The target today is the tetratricopeptide protein TPR_4 from Brevundimonas subvibrioides, or possibly a single domain of it.

Target sequence: MPEGRWAKILDLASDRAVRRPEIYHATRSGRHPGKLERVKIWRAIGNLTRAGLLTHTRQGFLATDDGRRALREAHRGQNG

The binder is a nanobody, a single antibody domain that usually reads its target through three loops, CDR1, CDR2 and CDR3. This is where we start.

Starting nanobody: EVQLVESGGGLVQAGGSLRLSCVASGIISSNAFLAWYRQPPGNERDWVATIVGGLTLYADSVKGRFTVSRDNAKNTLYLQMNSLEPEDTATYYCWDDDHSIWGQGTLVTVSS

Predicted starting complex, target first:
Amino acid sequence: MPEGRWAKILDLASDRAVRRPEIYHATRSGRHPGKLERVKIWRAIGNLTRAGLLTHTRQGFLATDDGRRALREAHRGQNG
Amino acid sequence: EVQLVESGGGLVQAGGSLRLSCVASGIISSNAFLAWYRQPPGNERDWVATIVGGLTLYADSVKGRFTVSRDNAKNTLYLQMNSLEPEDTATYYCWDDDHSIWGQGTLVTVSS
């Protein structure tokens, strides 16, 4: 798994739409949970959405085809 | 901590070319999510291009004209802008998602 908040969010959202609380709990730092960590996660969700890697559905956030492709390319870079 | 510094903006005639640079002052992962955004005068900040995990993505309005790239040895993100139009006039910002930081911006003005 590539490091980075973007990769964790896209991996979580690859198979089904996920809501913000689930994203927060799955991607937050365990040592320093709080308002700042929540803001960083919310900002990452927003930037992934604006870049077309994530989409906001009625059921939550879901990785787009481009988002899943970005994750696969990052894995190839790690393995290659 | 990591800081981003954009440069290369300026005044250019329509049809011209310009290359923007964004130099990072700290360690940036080779898999980092890096992007260019722009804010036209009086408008919201718009996504322009992303380079992430070896993948490059572009807004429809710049496809075929702009190219994002990075040089990991120089800790630098680039935006090559060709066939510039007056509508490309904006302050251009680079973004590093891993560190959740913006650069200060560099102004690009495209004259008709």

Residues are numbered straight along each chain. Every structure here is a computer model, and every binding effect is a prediction made from such models; nothing is measured.

In the model, the nanobody sits across a mostly helical face of the target, and all three loops take part. From CDR1, Asn31 rests on the target's Ala74, and Phe33 lies against target Trp6, Leu48 and Leu53, an oily patch. CDR2 adds Val52 on Trp6, Leu55 along Arg69, Ala70 and Glu73, and Leu57 beside Asp66. From CDR3, Trp95 covers target Arg43 and Asn47, while Ser100 hydrogen-bonds to Arg5 and touches Lys40. Two framework residues, Tyr37 and Trp47, lean on target Arg50, and Trp47 also reaches Ala51.

So the surface is mixed: greasy in the middle, charged around the edges. Each mutant below is built on the running best and compared with it. Before each outcome, try a guess.

## Mutant 1: Phe33, Leu55 and Asp98

The first mutant carries one mutation in each loop: Phe33→Trp, Leu55→Glu and Asp98→Gln. Phe33 sits on the oily patch of Trp6, Leu48 and Leu53. Leu55 lies along Arg69, Ala70 and Glu73. Asp98, in CDR3, only grazes the target's Gly4, Arg5 and Trp6.

Predicted affinity falls sharply, and the starting design remains the running best. The model no longer finds a placement it trusts, so there are no new contacts to read. One plausible contributor is Glu55, which puts a charge where an oily side chain had lain partly against Ala70, but three mutations arrive together and the blame can't be divided.

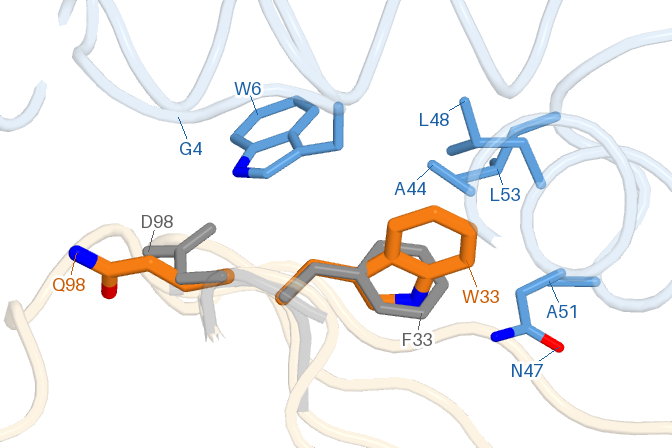
Phe33→Trp and Asp98→Gln laid onto the earlier design's pose, with the old side chains in gray, the new ones in orange and target residues including Trp6, Asn47, Leu48 and Leu53 in blue. Only one of the repeated predictions is pictured each time, with dashes for its possible hydrogen bonds; the discussion ignores those that don't recur across predictions.

## Mutant 2: Asp97 and Asp98

Now CDR3 alone: Asp97→Val and Asp98→Leu. Both aspartates make only light contact. Asp97 skims target Arg5, Trp6 and Ala44; Asp98 skims Gly4, Arg5 and Trp6.

This is a much poorer predicted binder, and the running best is unchanged. Again the modelled placement can't be trusted. Both mutations remove a negative charge near the positively charged Arg5, which may be part of the cost. The pair doesn't tell us which aspartate matters more.

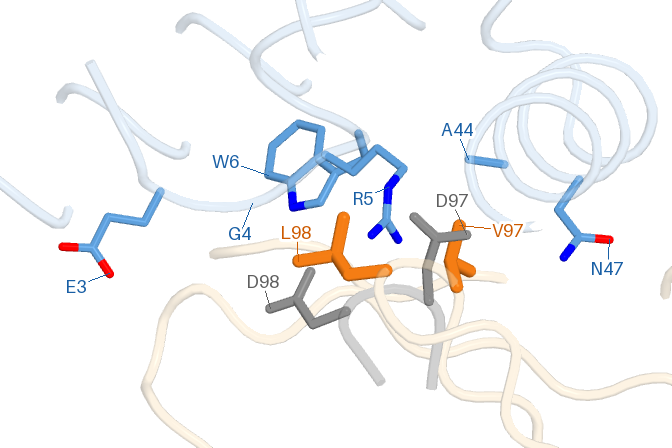
Asp97→Val and Asp98→Leu laid onto the earlier design's pose, near target Arg5, Trp6, Ala44 and Asn47.

## Mutant 3: Phe33, Asp97 and Asp98

Here Phe33→Ile joins Asp97→Gly and Asp98→Tyr. Phe33 is the CDR1 residue on Trp6, Leu48 and Leu53, and the two aspartates are the same light neighbors of Arg5 and Trp6.

Predicted affinity falls, though less steeply than in the first two mutants, and the starting design stays in front. With no dependable pose, the new side chains can't be assigned contacts. The lost negative charge beside Arg5 is again a reasonable suspect, but isoleucine's part can't be separated from it.

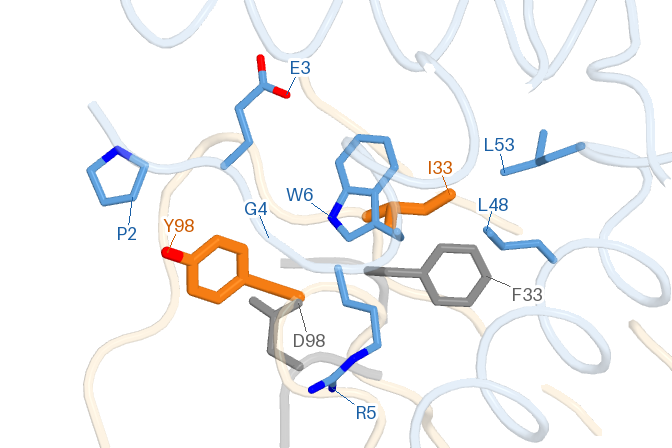
Phe33→Ile and Asp98→Tyr, with target residues including Arg5, Trp6, Leu48 and Leu53.

## Mutant 4: Phe33, Asp97 and Asp98 again

The same three positions take different residues: Phe33→Tyr, Asp97→Ala and Asp98→Tyr. The old contacts are as before, with Phe33 on the oily patch and the aspartates at its Arg5 edge.

It is a poorer predicted binder, so nothing carries forward. The placement is unreliable once more. Tyrosine is phenylalanine plus a polar hydroxyl, and that group may sit poorly among Trp6, Leu48 and Leu53, although the CDR3 mutations could equally be responsible.

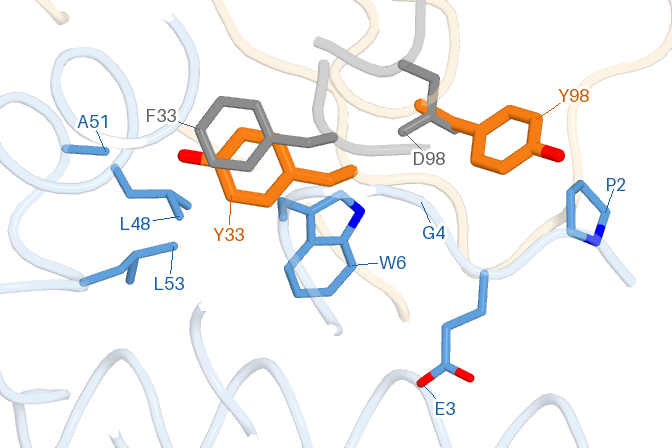
Phe33→Tyr and Asp98→Tyr, with target residues including Trp6, Leu48, Ala51 and Leu53.

## Mutant 5: Leu55, Asp97 and Asp98

This mutant combines Leu55→Tyr in CDR2 with Asp97→Leu and Asp98→Ala in CDR3. Leu55 covers target Arg69, Ala70 and Glu73, and the aspartates graze the region around Arg5 and Trp6.

Down goes the predicted affinity, and the running best holds its place. No trustworthy pose emerges. Every mutant so far that strips the charge from both aspartates has lost ground, which fits a useful attraction to Arg5. Each of them changes two or more residues, so this remains a suspicion.

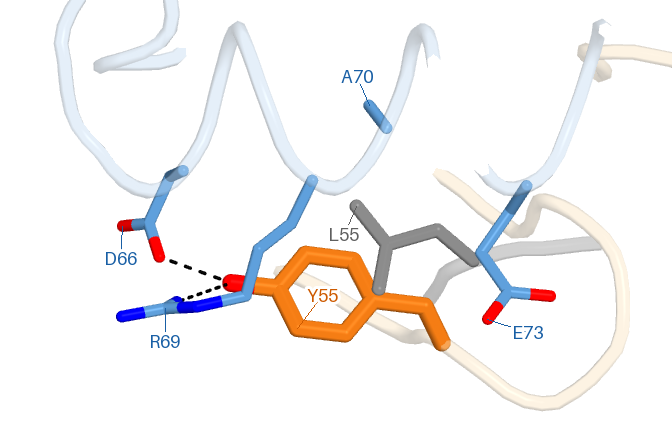
Leu55→Tyr beside target Asp66, Arg69, Ala70 and Glu73.

## Mutant 6: Val52 and Leu55

Both mutations are in CDR2: Val52→Gly and Leu55→His. Val52 presses against target Trp6, while Leu55 runs along Arg69, Ala70 and Glu73.

Predicted affinity drops steeply, and we stay with the starting design. The model gives no placement worth interpreting. Glycine has no side chain to offer Trp6, and histidine is more polar than leucine, so the loss of oily surface is a likely factor. The two mutations can't be weighed separately.

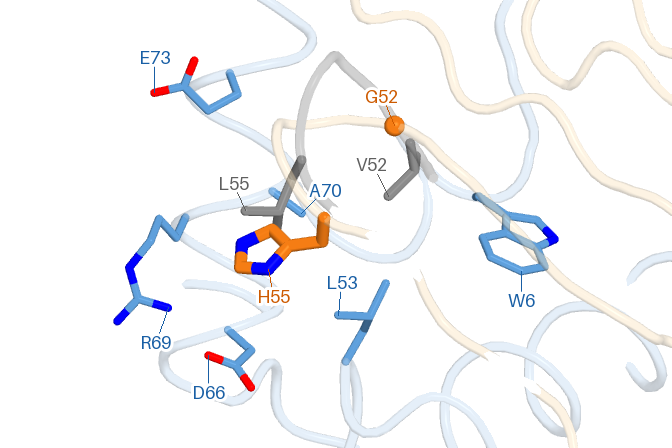
Val52→Gly and Leu55→His near target Trp6, Leu53, Ala70 and Glu73.

## Mutant 7: Leu57

Here we get a single mutation, Leu57→Ser, near the end of CDR2. Leu57 lies against target Asp66, an acidic residue and an odd partner for an oily side chain.

The predicted affinity stays about level, and the starting design is kept. Ser57 now touches Ala51 instead. Around it, Asn31 gains a side-chain hydrogen bond to the backbone of Ala74, Phe33 reaches Asn47, and the backbone of Asp97 hydrogen-bonds to Arg5. Against that, Phe33 loses Leu53, Leu55 loses Arg69 and Trp95 loses Asn47. Perhaps these gains and losses simply offset each other.

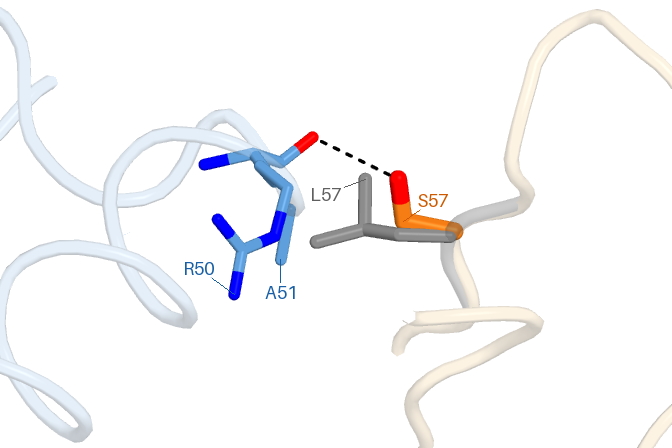
Leu57→Ser near target Arg50 and Ala51, with the old binder laid onto the new pose.

## Mutant 8: Leu57 again

We return to the starting design, and the same residue takes another single mutation, Leu57→Ile. The old leucine, remember, sits beside Asp66.

Predicted affinity rises, and this mutant becomes the running best. Ile57 lies against Leu53 rather than Asp66, while Trp95 gives up its contact with Asn47. An oily side chain meeting an oily partner is the likely benefit. From here on, Ile57 is part of the design.

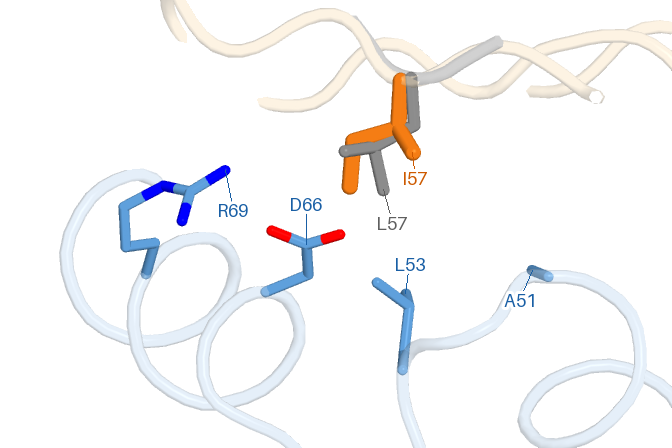
Leu57→Ile, with target Ala51, Leu53, Asp66 and Arg69.

## Mutant 9: Ser100

In CDR3, Ser100→Ala is tested alone. Ser100 makes a hydrogen bond to target Arg5.

The result is a poorer predicted binder, so Ser100 stays. Ala100 rests on Lys40 but can't replace the hydrogen bond, since its side chain has no polar group. Asp97 picks up a hydrogen bond to Asn47, while Leu55 loses touch with Arg69. With only one mutation in play, the lost bond to Arg5 is a good candidate for the cause.

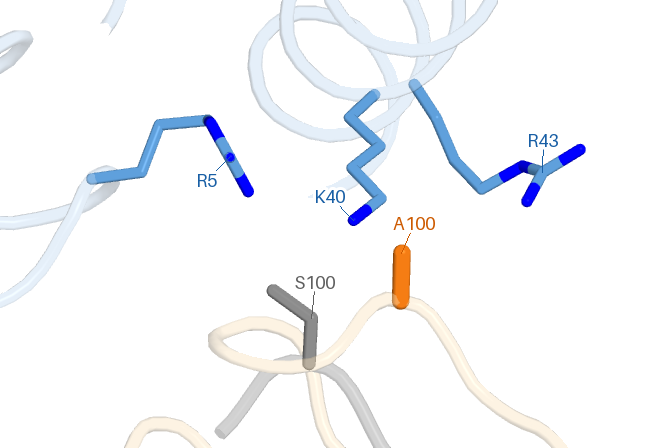
Ser100→Ala beside target Arg5, Lys40 and Arg43.

## Mutant 10: Gly54, Leu55 and Ser100

Ser100→Ala comes back, now with two CDR2 mutations, Gly54→Arg and Leu55→Phe. In the running best, the backbone of Gly54 hydrogen-bonds to Glu73, Leu55 touches Arg69 and Ala70, and Ser100 holds Arg5.

Predicted affinity falls, and Ile57 remains the only change we carry. The new contacts look generous: Arg54 forms a salt bridge with Glu73, and Phe55 spreads over Leu53, Asp66, Arg69 and Ala70. But Arg54 also comes close to Arg76, a like charge, and Ala100 keeps only Lys40. Since Ser100→Ala alone is already predicted to hurt, it probably contributes here, and this mutant can't tell us whether Phe55 is good or bad.

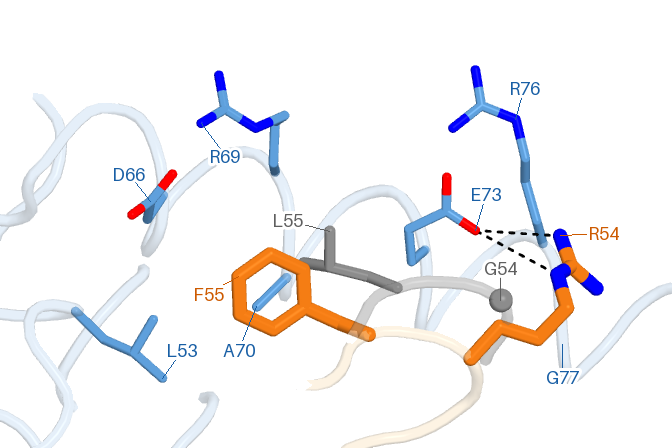
Gly54→Arg and Leu55→Phe, with target residues including Leu53, Ala70, Glu73 and Arg76.

## Mutant 11: Phe33, Gly53 and Ile57

The next set is Phe33→Tyr, Gly53→Asp and Ile57→Val. In the running best, Phe33 nestles among Trp6, Ala7, Leu10, Ala70 and Ala74. Gly53 just meets Glu73, and Ile57 lies on Leu53.

This one is a far poorer predicted binder, and the running best stands. Its modelled pose isn't dependable. Asp53 would bring a negative charge toward the negative Glu73, a likely source of trouble, though the other two mutations may share in it.

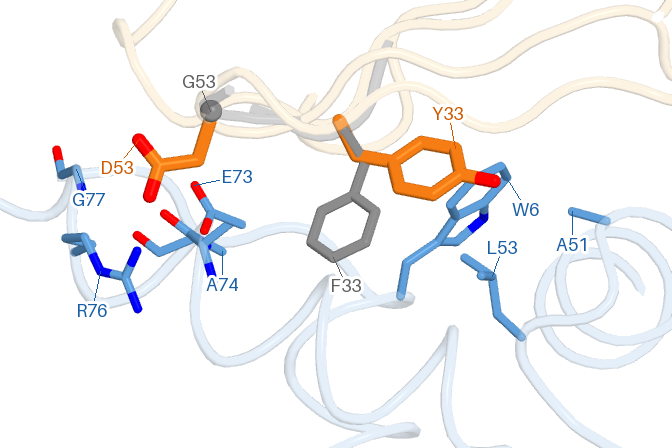
Phe33→Tyr and Gly53→Asp laid onto the earlier design's pose, with target residues including Trp6, Leu53, Glu73 and Ala74.

## Mutant 12: Val52

A small mutation now: Val52→Ile, one extra carbon in CDR2. In the running best, Val52 touches target Ala70 and Ala74.

Predicted affinity falls sharply, and Val52 is retained. Ile52 turns up on Trp6 instead of the two alanines, and Leu55 loses Arg69. An oily residue on tryptophan sounds reasonable, so these contacts don't really explain so large a drop. Keep this one in mind as a result obtained with Phe33, Leu55 and Ile57 around it.

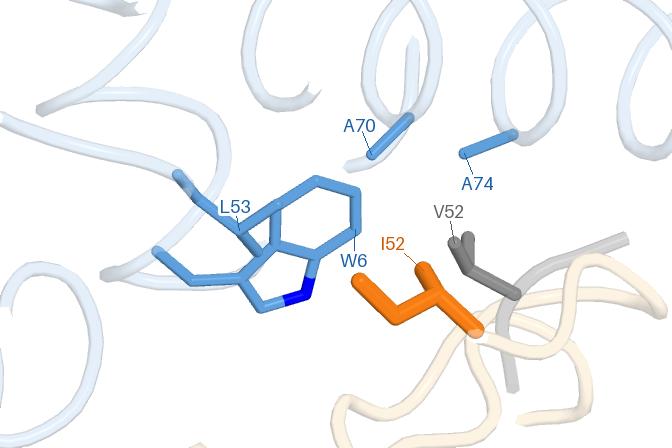
Val52→Ile near target Trp6, Leu53, Ala70 and Ala74.

## Mutant 13: Ile57

Next, Ile57→Ala by itself. Ile57 is the residue resting on Leu53.

It proves a poorer predicted binder, and isoleucine keeps its place. Ala57 sits on Ala51 instead of Leu53. Asp97 gains a salt bridge with Arg5, yet Leu55 loses Arg69. The simplest reading is that the smaller side chain gives up oily contact with Leu53, and that the new salt bridge doesn't make up for it.

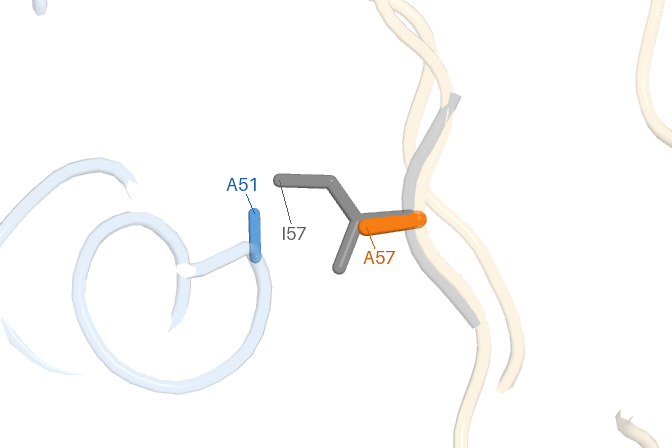
Ile57→Ala beside target Ala51, with the old binder laid onto the new pose.

## Mutant 14: Phe33, Leu55 and Ile57

That same Ile57→Ala returns, joined by Phe33→Leu and Leu55→Phe. Phe33 touches Trp6, Ala7, Leu10, Ala70 and Ala74; Leu55 touches Arg69 and Ala70; Ile57 touches Leu53.

Predicted affinity rises by a large step, and all three mutations move into the running best. The whole pose shifts. Leu33 now meets Trp6, Asn47 and Leu48, Phe55 covers Leu53, Asp66 and Ala70, and Ala57 touches Arg50 and Ala51. Elsewhere, Thr50 hydrogen-bonds to target Asn47, Asp97 forms a salt bridge with Arg5, and Trp102 reaches Arg43, while Trp47 loses Ala51.

Ile57→Ala alone was predicted to hurt, so the gain must depend on its companions. Perhaps Phe55 takes over the oily contact with Leu53 that residue 57 gives up, but the set isn't dissected.

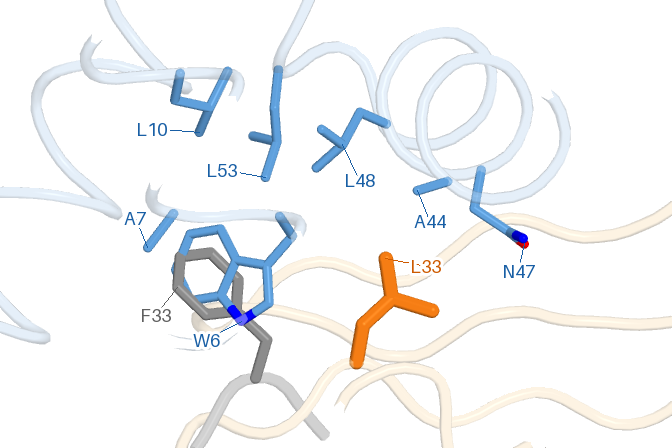
Phe33→Leu, with target residues including Trp6, Leu10, Asn47 and Leu48.

## Mutant 15: Phe55

Working from the new running best, we look at Phe55→Asp alone. Phe55 covers Leu53, Asp66 and Ala70.

Predicted affinity falls a long way, and Phe55 remains. The model loses its trusted placement. Aspartate swaps a large oily ring for a small negative charge, next to the target's own negative Asp66, and that is a poor match on both counts. As a single mutation, it points clearly to residue 55 as one the modelled interface relies on.

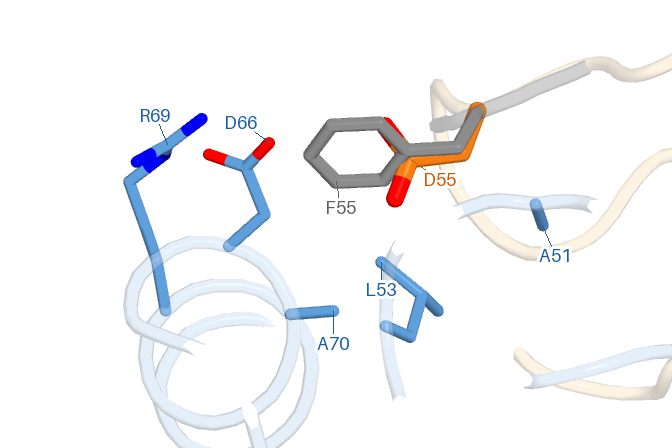
Phe55→Asp laid onto the earlier design's pose, with target residues including Leu53, Asp66 and Ala70.

## Mutant 16: Ser29, Phe55 and Asp98

Three milder mutations come together: Ser29→Pro in CDR1, Phe55→Tyr in CDR2 and Asp98→Glu in CDR3. Ser29 has no lasting contact with the target. Phe55 lies on Leu53, Asp66 and Ala70, and Asp98 lightly meets Gly4, Arg5 and Trp6.

The prediction hardly moves, and the running best is kept as it was. Pro29 still has no lasting contact. Tyr55 keeps all of phenylalanine's partners and adds a hydrogen bond to Arg69, while Glu98 only grazes Gly4. The mutations are conservative, each keeping much of the original character, which may be why the set comes out even. Any small effects could be canceling.

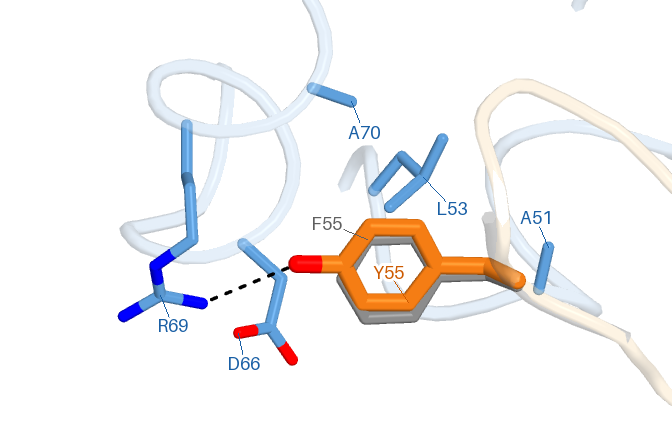
Phe55→Tyr, with target Ala51, Leu53, Asp66, Arg69 and Ala70.

## Mutant 17: Leu33, Gly53 and Ser100

This mutant puts phenylalanine back with Leu33→Phe, and adds Gly53→Ala and Ser100→Glu. Leu33 touches Trp6, Asn47 and Leu48. Gly53 lightly meets Trp6 and Ala70. Ser100 hydrogen-bonds to Arg5 and rests on Lys40.

It is a far poorer predicted binder, and none of the three is kept. On paper, the contacts grow: Phe33 adds Ala44, Ala53 settles on Trp6 and Ala70, and Glu100 forms salt bridges with both Arg5 and Lys40. But Glu100 also comes near the target's Glu37, a like charge, and the backbone of Asp97 loses its hydrogen bond to Arg5. That repulsion may matter, though the contacts alone don't settle why the drop is so large.

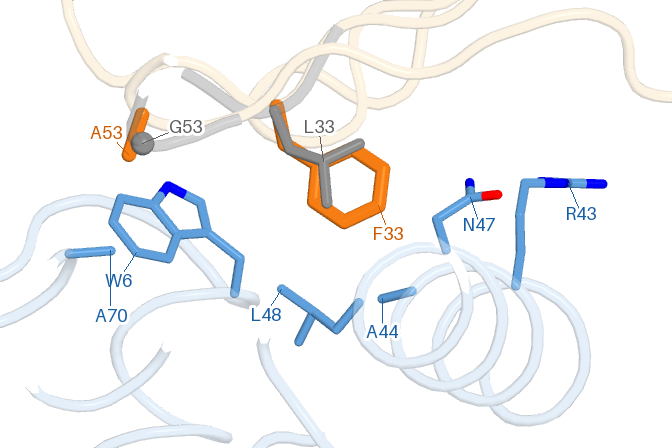
Leu33→Phe and Gly53→Ala, with target residues including Trp6, Ala44, Asn47 and Ala70.

## Mutant 18: Val52 and Ala57

Val52→Ile returns in a new setting, paired with Ala57→Gly. Val52 now lies on Trp6 and Leu53, and Ala57 on Arg50 and Ala51.

Predicted affinity rises, and both mutations join the running best. Ile52 keeps the same two partners, Gly57 just brushes Arg50 and Ala51, and Leu33 lets go of Leu48. The contact list shows no obvious gain. Isoleucine's extra oily bulk against Trp6 and Leu53 may help, but the earlier failure of the same mutation says that its surroundings matter, and glycine's share is unknown.

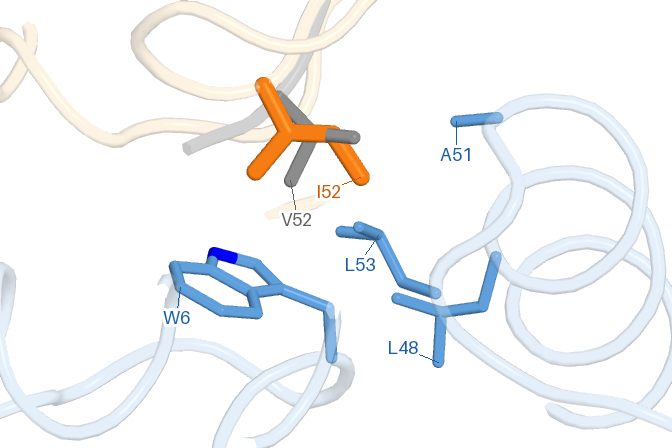
Val52→Ile, with target Trp6, Leu48, Ala51 and Leu53.

## Mutant 19: Ile52, Phe55 and Asp98

Finally, Ile52→Asn and Phe55→Asn in CDR2 go together with Asp98→Thr in CDR3. Ile52 sits on Trp6 and Leu53; Phe55 covers Leu53, Asp66, Arg69 and Ala70; Asp98 skims Gly4 and Trp6.

Predicted affinity falls steeply, and the running best survives. No reliable placement comes out of the model. Two polar asparagines replace two oily side chains around Leu53, which probably costs a good deal, with threonine's effect hidden in the mix.

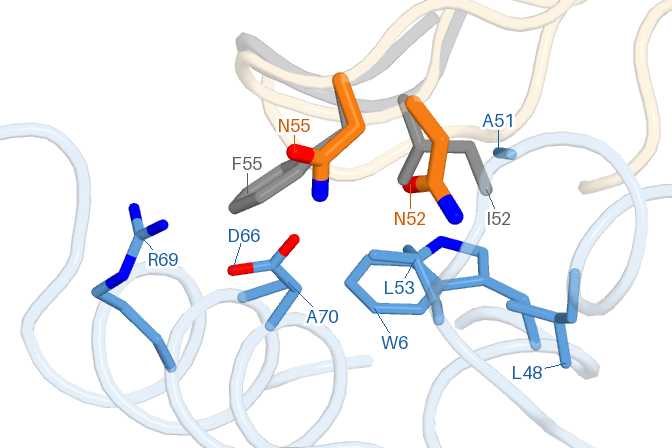
Ile52→Asn and Phe55→Asn laid onto the earlier design's pose, with target residues including Trp6, Leu53, Asp66 and Ala70.

## Where we end up

The overall best is the mutant that brought in Ile52 and Gly57. Against the starting design it carries four changes, Phe33→Leu, Val52→Ile, Leu55→Phe and Leu57→Gly, and it is a far better predicted binder.

Final nanobody: EVQLVESGGGLVQAGGSLRLSCVASGIISSNALLAWYRQPPGNERDWVATIIGGFTGYADSVKGRFTVSRDNAKNTLYLQMNSLEPEDTATYYCWDDDHSIWGQGTLVTVSS

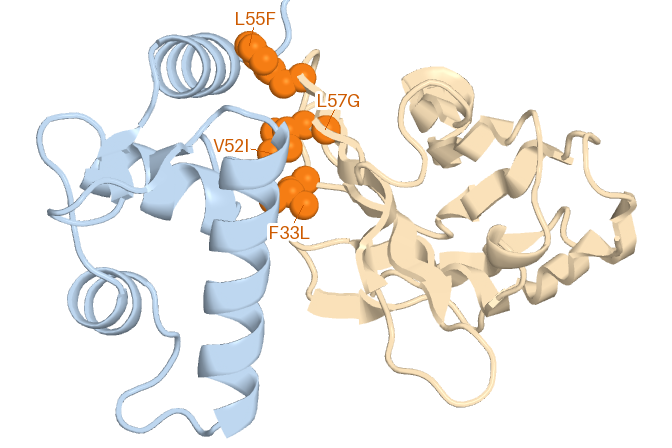
The whole final complex, with the target in pale blue, the binder in pale orange and the side chains that differ from the start as orange spheres.

## What this target wants from a binder

The predictions favor an oily center. Binder residues 33, 52 and 55 carry it, facing target Trp6, Leu53 and Ala70. Position 55 gives the clearest lesson: a large aromatic side chain suits it, with tyrosine about as good as phenylalanine in the later design, while aspartate alone is predicted to be very costly. Glutamate, histidine and asparagine also appear only in losing mutants, though always in company.

At position 33, leucine belongs to the winning set. Tryptophan, isoleucine, tyrosine and a return to phenylalanine all sit in mutants that fall, but never alone. At position 52, isoleucine is favored only in the later setting, beside Phe55 and Gly57; earlier, it hurts. Position 57 depends on its surroundings too: isoleucine beats leucine and alanine at first, yet the best design has glycine there.

Around the edge, the predictions favor polar partners for the target's positive charges. Ser100 is worth keeping for its hydrogen bond to Arg5, since alanine alone is predicted to weaken binding. Asp97 forms a salt bridge with the same arginine, and replacing it along with Asp98 never pays, although neither is tested alone. Trp95, Trp102, Tyr37, Trp47 and Thr50 complete the modelled contacts around Arg43, Asn47 and Arg50, but no mutant tests them.

What to avoid, then, is polar or charged side chains in the oily center, and new charges placed without checking all their neighbors. Arg54 finds Glu73 but also Arg76; Glu100 finds Arg5 and Lys40 but also Glu37. Both belong to losing mutants, so an added salt bridge is no guarantee of a better predicted binder. And a mutation that fails in one setting may deserve a second look once its neighbors change.